# Tuning a nanobody against a MoaD/ThiS family protein

A glutamate projected from a helix of the target, a MoaD/ThiS family protein from Xylanibacillus composti, amid a site that mixed charged side chains with a hydrophobic patch. Every structure and binding effect described here was predicted by computation, and none was measured.

Target sequence: MKVMFSANGKLREALKGDVELYIEASSCSLHDAIRLVGEQLQPGQRDLLLDEDQHTVHQHILLAVNDEMVTEDEWLRDGDRISVLMPMAGG

Starting nanobody: QVQLAESGGGLVQAGGSLRLSCAASGRTSNIYLMGWFRQAPGKERDFVAGIIWKEGIIYYADSVKGRFTITRDNYKNTLYLQMDSLKPEDTAVYYCKGLVEDDSTGSLYEVWGQGTLVTVSS

Here is the predicted structure of the unmutated complex.
């Protein structure tokens, strides 16, 4: 299956734009997809996405699939668009 | 605790092939993710390919996509990296990494092998 992984802010810069995930499976959890993408980040950049001690997505990060907010438990299907949004307000 | 041991590195001519192995031992039932990384002299350690261990979900770095293949043996708890169409820029020390679940907290922690050298000559 293929899915698109998009981010904003510094995380988008660390990923060097949108990332097309080519997953050799018919379905995949958002939890697993995030961990695989996180492996592409350098350790210093991974902190933008994952809690260093627990390898958990930071609680302030918003997750969406096809523009609907979701949790990591969401199941992905071929063609899904994943958005990982860092808060921009209140800076 | 989990321990990782890489093997299969060596010298190969450009266009050639190598197969790396990463054998996991210890409390291997807790392995969540395994992956291959590489580090060329003077560079940062870069991701090559990874797999969600139980689900078999695989992802490759763009630079190796179509040339490298991850496979696994669940009975031996061994991850393989088949490297085909090797280029001199693939020369690096290749490391195996595991993300392992802690039974008491459910958190993930990293385990690394010692590395195996791959040299691709022109």
């Amino acid at each position: 299956m293929k899915v698109m992984f998009s981010a904003n802010g510094k995380l988008r810069e660390a990923l060097k734009g949108d990332v097309e995930l080519y997953i050799e499976a018919s379905s995949c959890s958002l939890h697993d997809a995030i961990r695989l993408v996180g492996e592409q980040l350098q350790p210093g950049q991974r902190d933008l996405l994952l809690d260093e001690d627990q390898h958990t997505v930071h609680q302030h990060i918003l997750l969406a699939v096809n523009d609907e907010m979701v949790t990591e438990d969401e199941w992905l299907r071929d063609g899904d668009r994943i958005s990982v949004l860092m808060p921009m307000a209140g800076g | 605790q989990v321990q990782l041991a890489e093997s299969g590195g060596g010298l190969v001519q450009a266009g050639g092939s190598l197969r790396l192995s990463c054998a996991a031992s210890g409390r291997t039932s807790n392995i969540y993710l395994m992956g291959w990384f590489r580090q060329a002299p003077g560079k940062e350690r870069d991701f090559v390919a990874g797999i969600i261990w139980k689900e078999g979900i695989i992802y490759y770095a763009d630079s190796v996509k179509g040339r490298f293949t991850i496979t696994r043996d669940n009975y031996k708890n061994t991850l393989y990296l088949q490297m085909d169409s090797l280029k001199p820029e693939d020369t690096a020390v290749y490391y195996c990494k595991g993300l392992v679940e802690d039974d008491s907290t459910g958190s993930l922690y990293e385990v690394w092998g010692q590395g195996t050298l791959v040299t691709v000559s022109s």

Residues are numbered sequentially along each chain, without an antibody numbering scheme. In the starting model, that glutamate, Glu39, formed a salt bridge with binder Lys97. The binder's CDR1 lay against the helix, CDR2 spanned the helix and an adjacent strand, and CDR3 reached toward the target loop carrying His55. Each round tested one replacement against the parent sequence, the best design up to that point.

## CDR3 and the His55 loop

The first round put glycine in place of binder Ser107, and the predicted hold on the target was stronger. Serine had only grazed target Asp53, while glycine grazed both Asp53 and His55. Neighboring binder Gly106 gained a backbone hydrogen bond to His55, suggesting that the loop had settled differently. Gly107 entered the parent sequence.

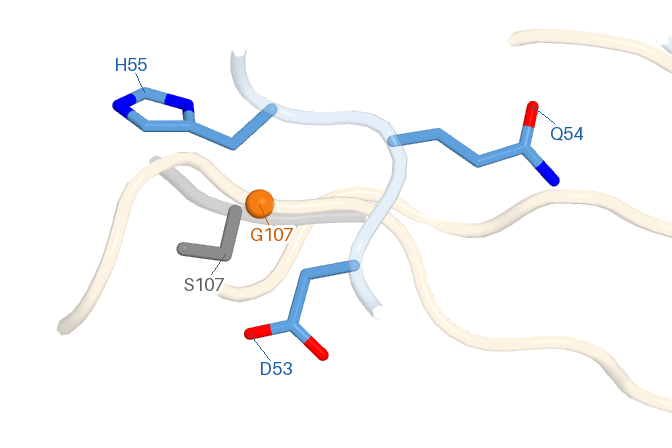
Glycine in place of Ser107 near target Asp53, Gln54 and His55, with the old side chain gray, the new residue orange and the target's residues blue. In every panel, a dashed line is a polar contact in that particular model; only those that persist from model to model count as bonds in the text.

With methionine in place of binder Leu99, the modelled interaction lost strength against the parent sequence. Both side chains merely brushed target Glu39 and Gln54, and binder Glu44 even gained a hydrogen bond to target Gln42. The contacts did not explain the loss, and leucine stayed.

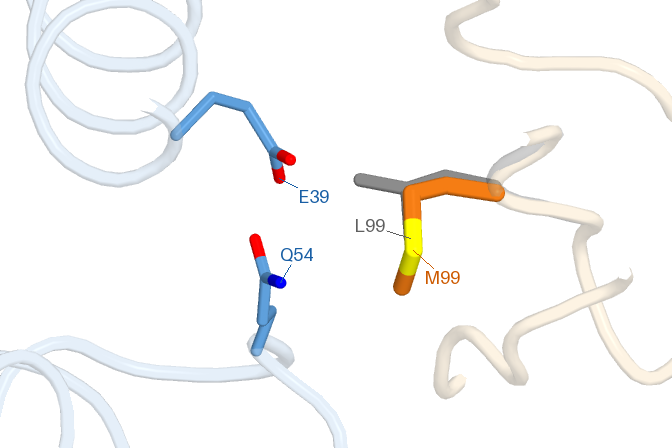
Methionine in place of Leu99, with target Glu39 and Gln54.

## CDR2 along the strand

Predicted affinity with leucine in place of binder Ile58 stood below that of the parent sequence. Isoleucine had rested against target Glu24 and shared a backbone hydrogen bond with it. Leucine kept the packing but lost the bond, and binder Lys65 left target Tyr22. Side chains branched at the beta carbon, like isoleucine, favor an extended backbone, which may have supported this pairing. Isoleucine was retained.

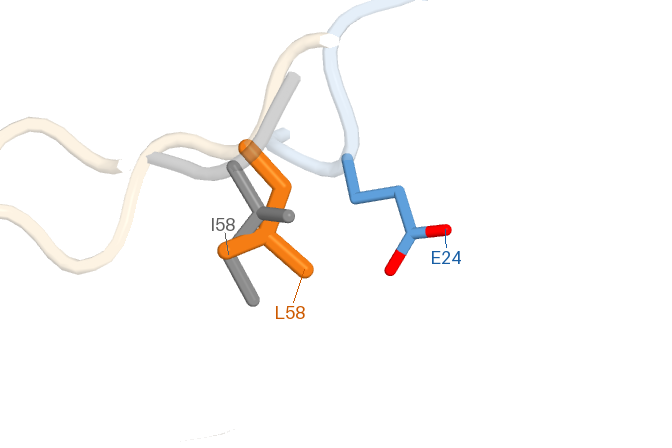
Leucine in place of Ile58, beside target Glu24.

With methionine in place of binder Tyr59, computed affinity increased. Tyrosine had contacted target Leu21, Leu36 and Gln40, hydrogen bonding to the last. Methionine gave up Gln40 but added Ile23, so its flexible, nonpolar chain probably fitted the hydrophobic patch between strand and helix better. Elsewhere, binder Leu108 came against target His55, and the recent Gly106 hydrogen bond disappeared. Met59 was carried forward.

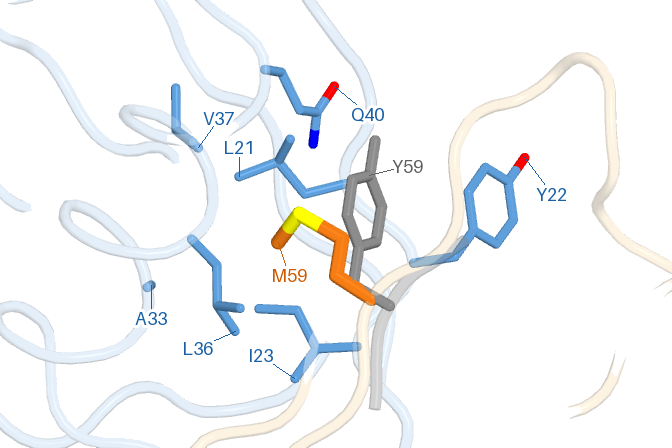
Methionine in place of Tyr59, among target Leu21, Ile23, Leu36 and Gln40.

## The helix face and its borders

Given leucine in place of Tyr32, the binder was expected to bind far less tightly. Tyrosine had hydrogen bonded to target His31 and Asp32 while leaning on Arg35. The variant yielded no reliable model of the complex, so its contacts could not be read, but a leucine side chain cannot make such bonds. Tyrosine stayed.

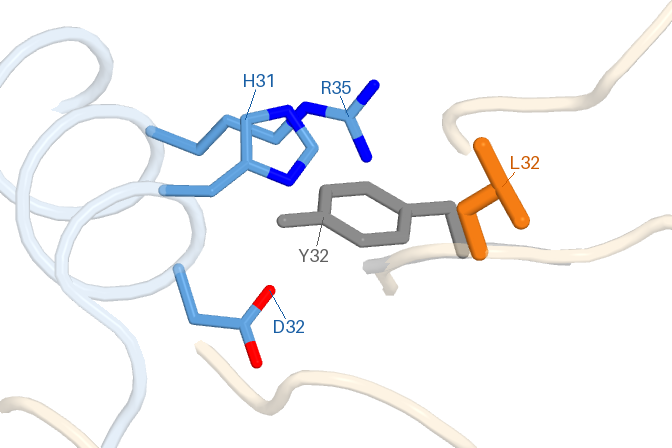
Leucine in place of Tyr32, with target His31, Asp32 and Arg35.

In the variant with serine in place of binder Lys97, the predicted hold was weaker. The salt bridge to target Glu39 gave way to a marginal contact, and binder Glu110 now lay near that same negative charge. Lysine's pairing with Glu39 apparently outweighed the cost of sitting close to positive target Arg46, and lysine was kept.

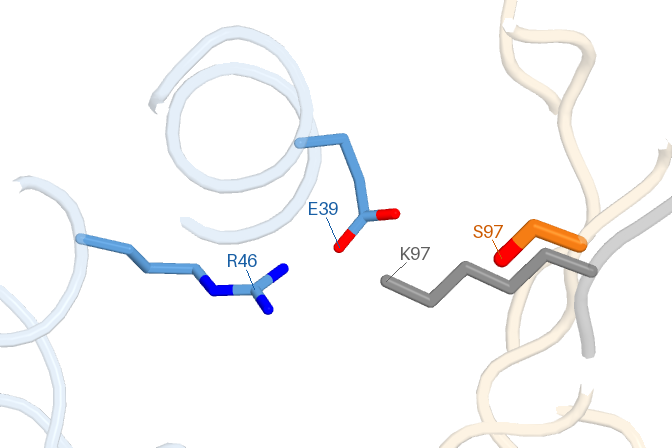
Serine in place of Lys97, with target Glu39 and Arg46.

The modelled interaction also lost strength with glutamine in place of binder Tyr32. Although polar, glutamine made neither hydrogen bond to target His31 or Asp32 and scarcely reached Arg35. Binder Glu55 also ended up near the like-charged Asp32. Together with the leucine result, this suggested a need for both tyrosine's rigid reach and its hydroxyl. The parent sequence was unchanged.

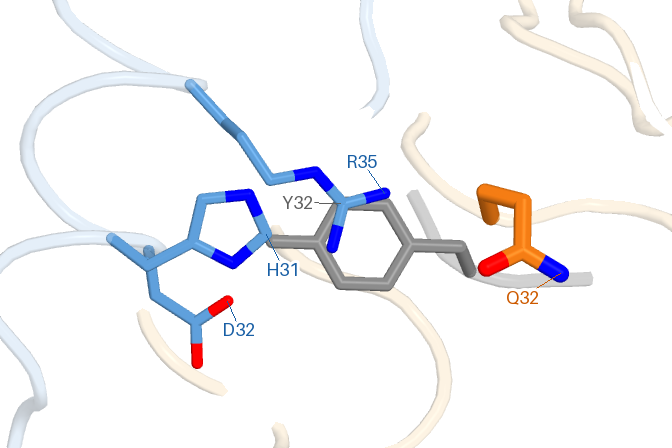
Glutamine in place of Tyr32, with target His31, Asp32 and Arg35.

Computed affinity with phenylalanine in place of binder Met59 fell below that of the parent sequence. The ring kept target Leu21 and Leu36 and added Tyr22 and Gln40, but lost Ile23. Both aromatic residues at this position had missed Ile23 and trailed methionine, implying that shape mattered as well as hydrophobicity. Methionine remained.

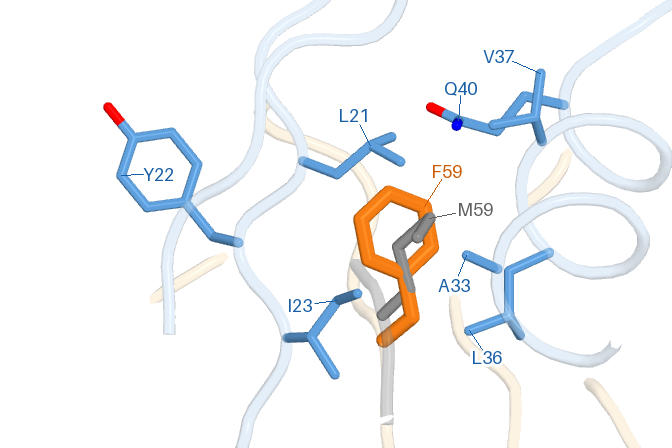
Phenylalanine in place of Met59, among target Leu21, Tyr22, Ile23, Leu36 and Gln40.

With isoleucine in place of binder Leu33, predicted affinity decreased. Leucine had packed against target Glu39, and isoleucine added Arg35 and Leu36. However, binder Phe37 lost its contact with Glu39, binder Glu44 lost its packing against target Gln42, and binder Glu55 approached target Asp32. The local gain may have displaced the framework, and the replacement was dropped.

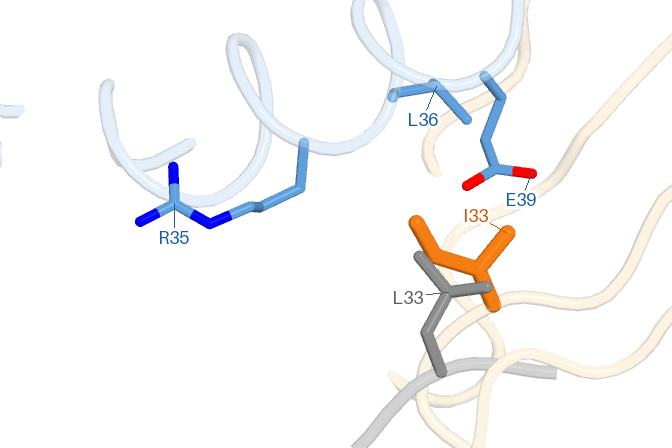
Isoleucine in place of Leu33, facing target Arg35, Leu36 and Glu39.

Methionine in place of binder Leu99 was tried again, now alongside Met59, and this binder was expected to bind about as tightly as the parent sequence. Leucine had skimmed target Arg35 and Glu39, and methionine added only a faint touch on Gln54. The contacts did not show why the earlier penalty had gone. Leucine stayed.

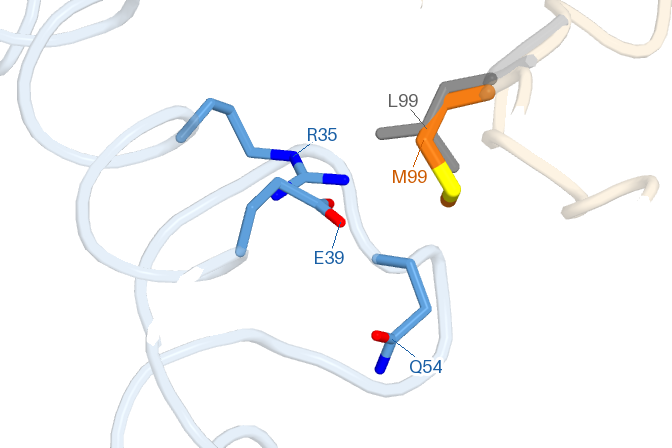
Methionine in place of Leu99, with target Arg35, Glu39 and Gln54.

With leucine in place of binder Ile57, the predicted hold was weaker. Isoleucine had touched target Ala25, Cys28 and Asp32. In a shifted pose, leucine left Ala25 and added Leu21, Ile23, Ala33 and Leu36. Binder Glu55 again drew near target Asp32, a repulsion that may have offset the broader packing. Isoleucine was kept.

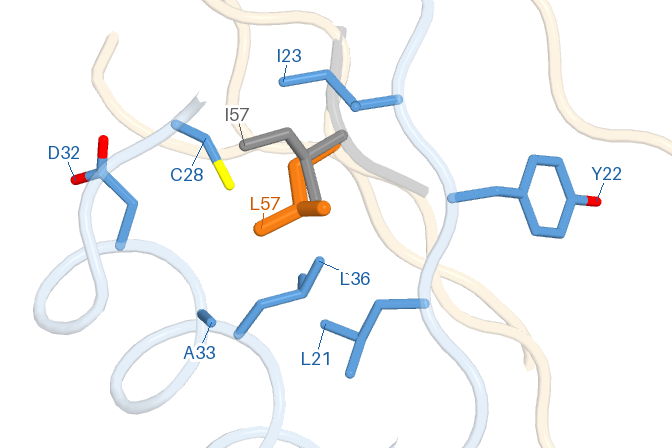
Leucine in place of Ile57, with the old binder laid onto the new pose, near target Leu21, Ile23, Cys28, Asp32 and Leu36.

## CDR3 beside Asp53 and His55

With arginine in place of binder Gly107, the modelled interaction roughly kept the strength of the parent sequence. Where glycine had hardly met target Asp53, arginine formed a salt bridge with it and lay against His55. Binder Leu108 lost its own His55 contact, so the changes may have cancelled. Since so large a residue matched glycine, small size alone could not explain the earlier gain here. Glycine remained.

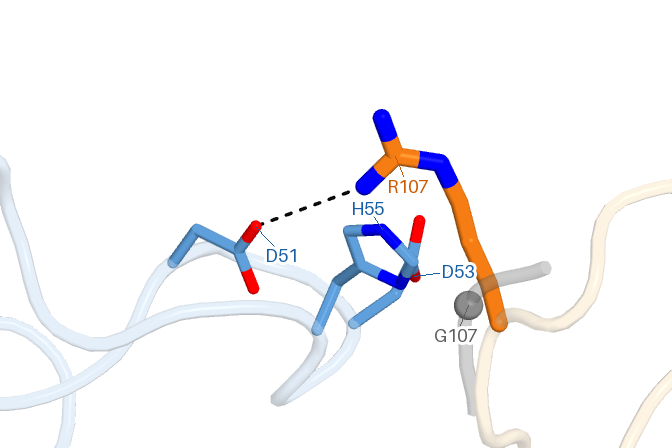
Arginine in place of Gly107, near target Asp51, Asp53 and His55.

Computed affinity with serine in place of binder Leu108 stood about level with that of the parent sequence. Serine still touched target His55 but lost leucine's backbone hydrogen bond to Asp53, while binder Tyr32 gained packing against target Asp32 and His55. Leucine's bulk seemed to contribute little, though serine offered no advantage and was not adopted.

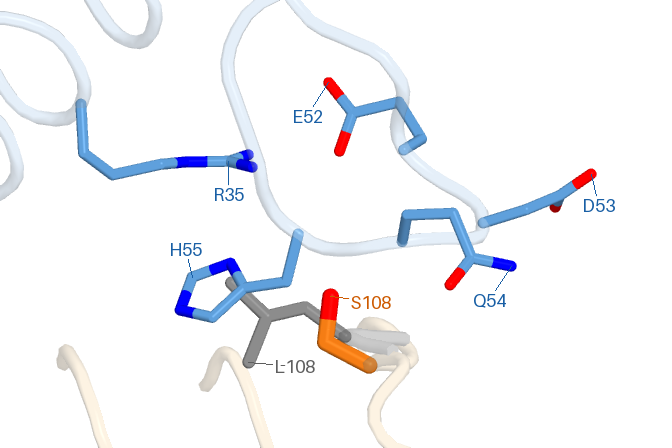
Serine in place of Leu108, near target Asp53, Gln54 and His55.

With tyrosine in place of binder Leu108, predicted affinity increased. Tyrosine kept the contact with target His55, and the backbone hydrogen bond moved from Asp53 to Gln54. It also reached target His31, packing against it and forming a hydrogen bond. Spanning both histidines, which neither leucine nor serine had done, was the likely benefit. Tyr108 joined the parent sequence.

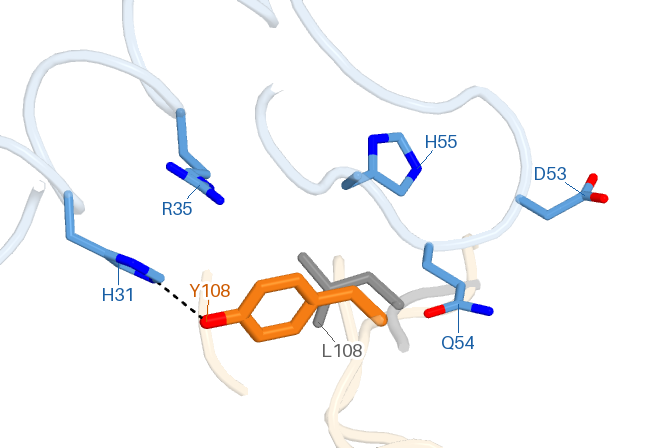
Tyrosine in place of Leu108, with target His31, Asp53, Gln54 and His55.

## CDR2 against the helix and strand

Given lysine in place of Gly50, the binder was expected to bind much less tightly. Glycine had made only slight contact with target Leu36, and the variant produced no dependable pose. A long, charged side chain probably had no room against this nonpolar part of the helix. Glycine was retained.

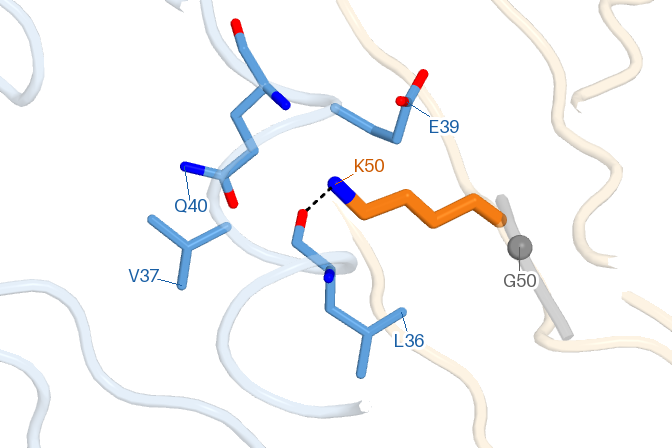
Lysine in place of Gly50, near target Leu36, Val37, Glu39 and Gln40.

With valine in place of binder Ile58, the predicted hold was essentially unchanged. Valine preserved both the packing and the backbone hydrogen bond with target Glu24, although binder Met59 lost touch with target Ile23. Valine is beta-branched too, which supported the reading of the earlier leucine result. Isoleucine stayed.

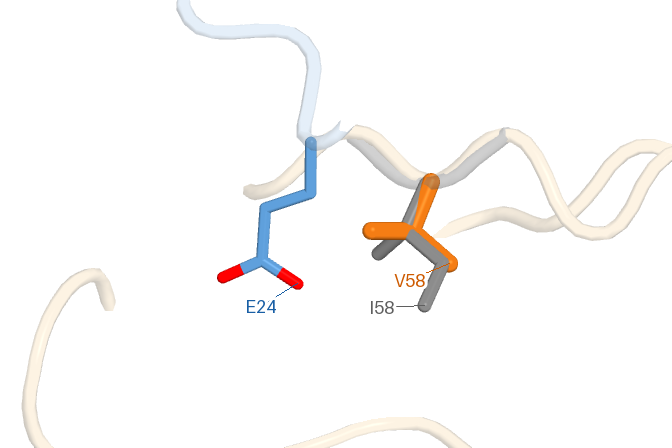
Valine in place of Ile58, beside target Glu24.

## The interface as a whole

The best design carried Met59, Gly107 and Tyr108. It was predicted to bind far better than the starting nanobody, and its interface was modelled with confidence.

Final sequence: QVQLAESGGGLVQAGGSLRLSCAASGRTSNIYLMGWFRQAPGKERDFVAGIIWKEGIIMYADSVKGRFTITRDNYKNTLYLQMDSLKPEDTAVYYCKGLVEDDSTGGYYEVWGQGTLVTVSS

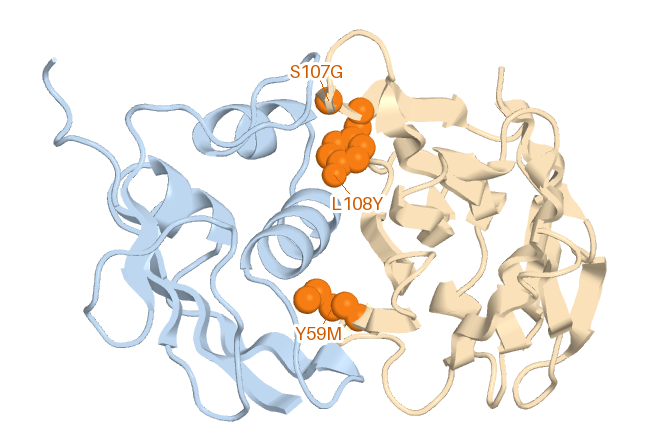
The whole final complex, with the target pale blue, the binder pale orange and the side chains that differ from the start as orange spheres.

Along the target's helix, the predictions favored tyrosine at binder position 32 facing His31, Asp32 and Arg35, leucine at 33, and a positive side chain at 97 to pair with Glu39. Toward the strand, they favored isoleucine at 57, a beta-branched residue at 58 beside Glu24, and flexible methionine at 59 against Leu21, Ile23 and Leu36. In CDR3, tyrosine at 108 usefully bridged target His31 and His55, position 107 accepted glycine or arginine, and methionine at 99 brought no gain. Untested supporting contacts included binder Phe37 and Phe47 on target Glu39, and the salt bridge from binder Glu110 to target Arg46.

The predictions argued against lysine in place of binder Gly50, aromatic rings at 59 and the loss of Tyr32. They also cautioned against extra packing that disturbed the framework contacts or drew binder Glu55 toward target Asp32.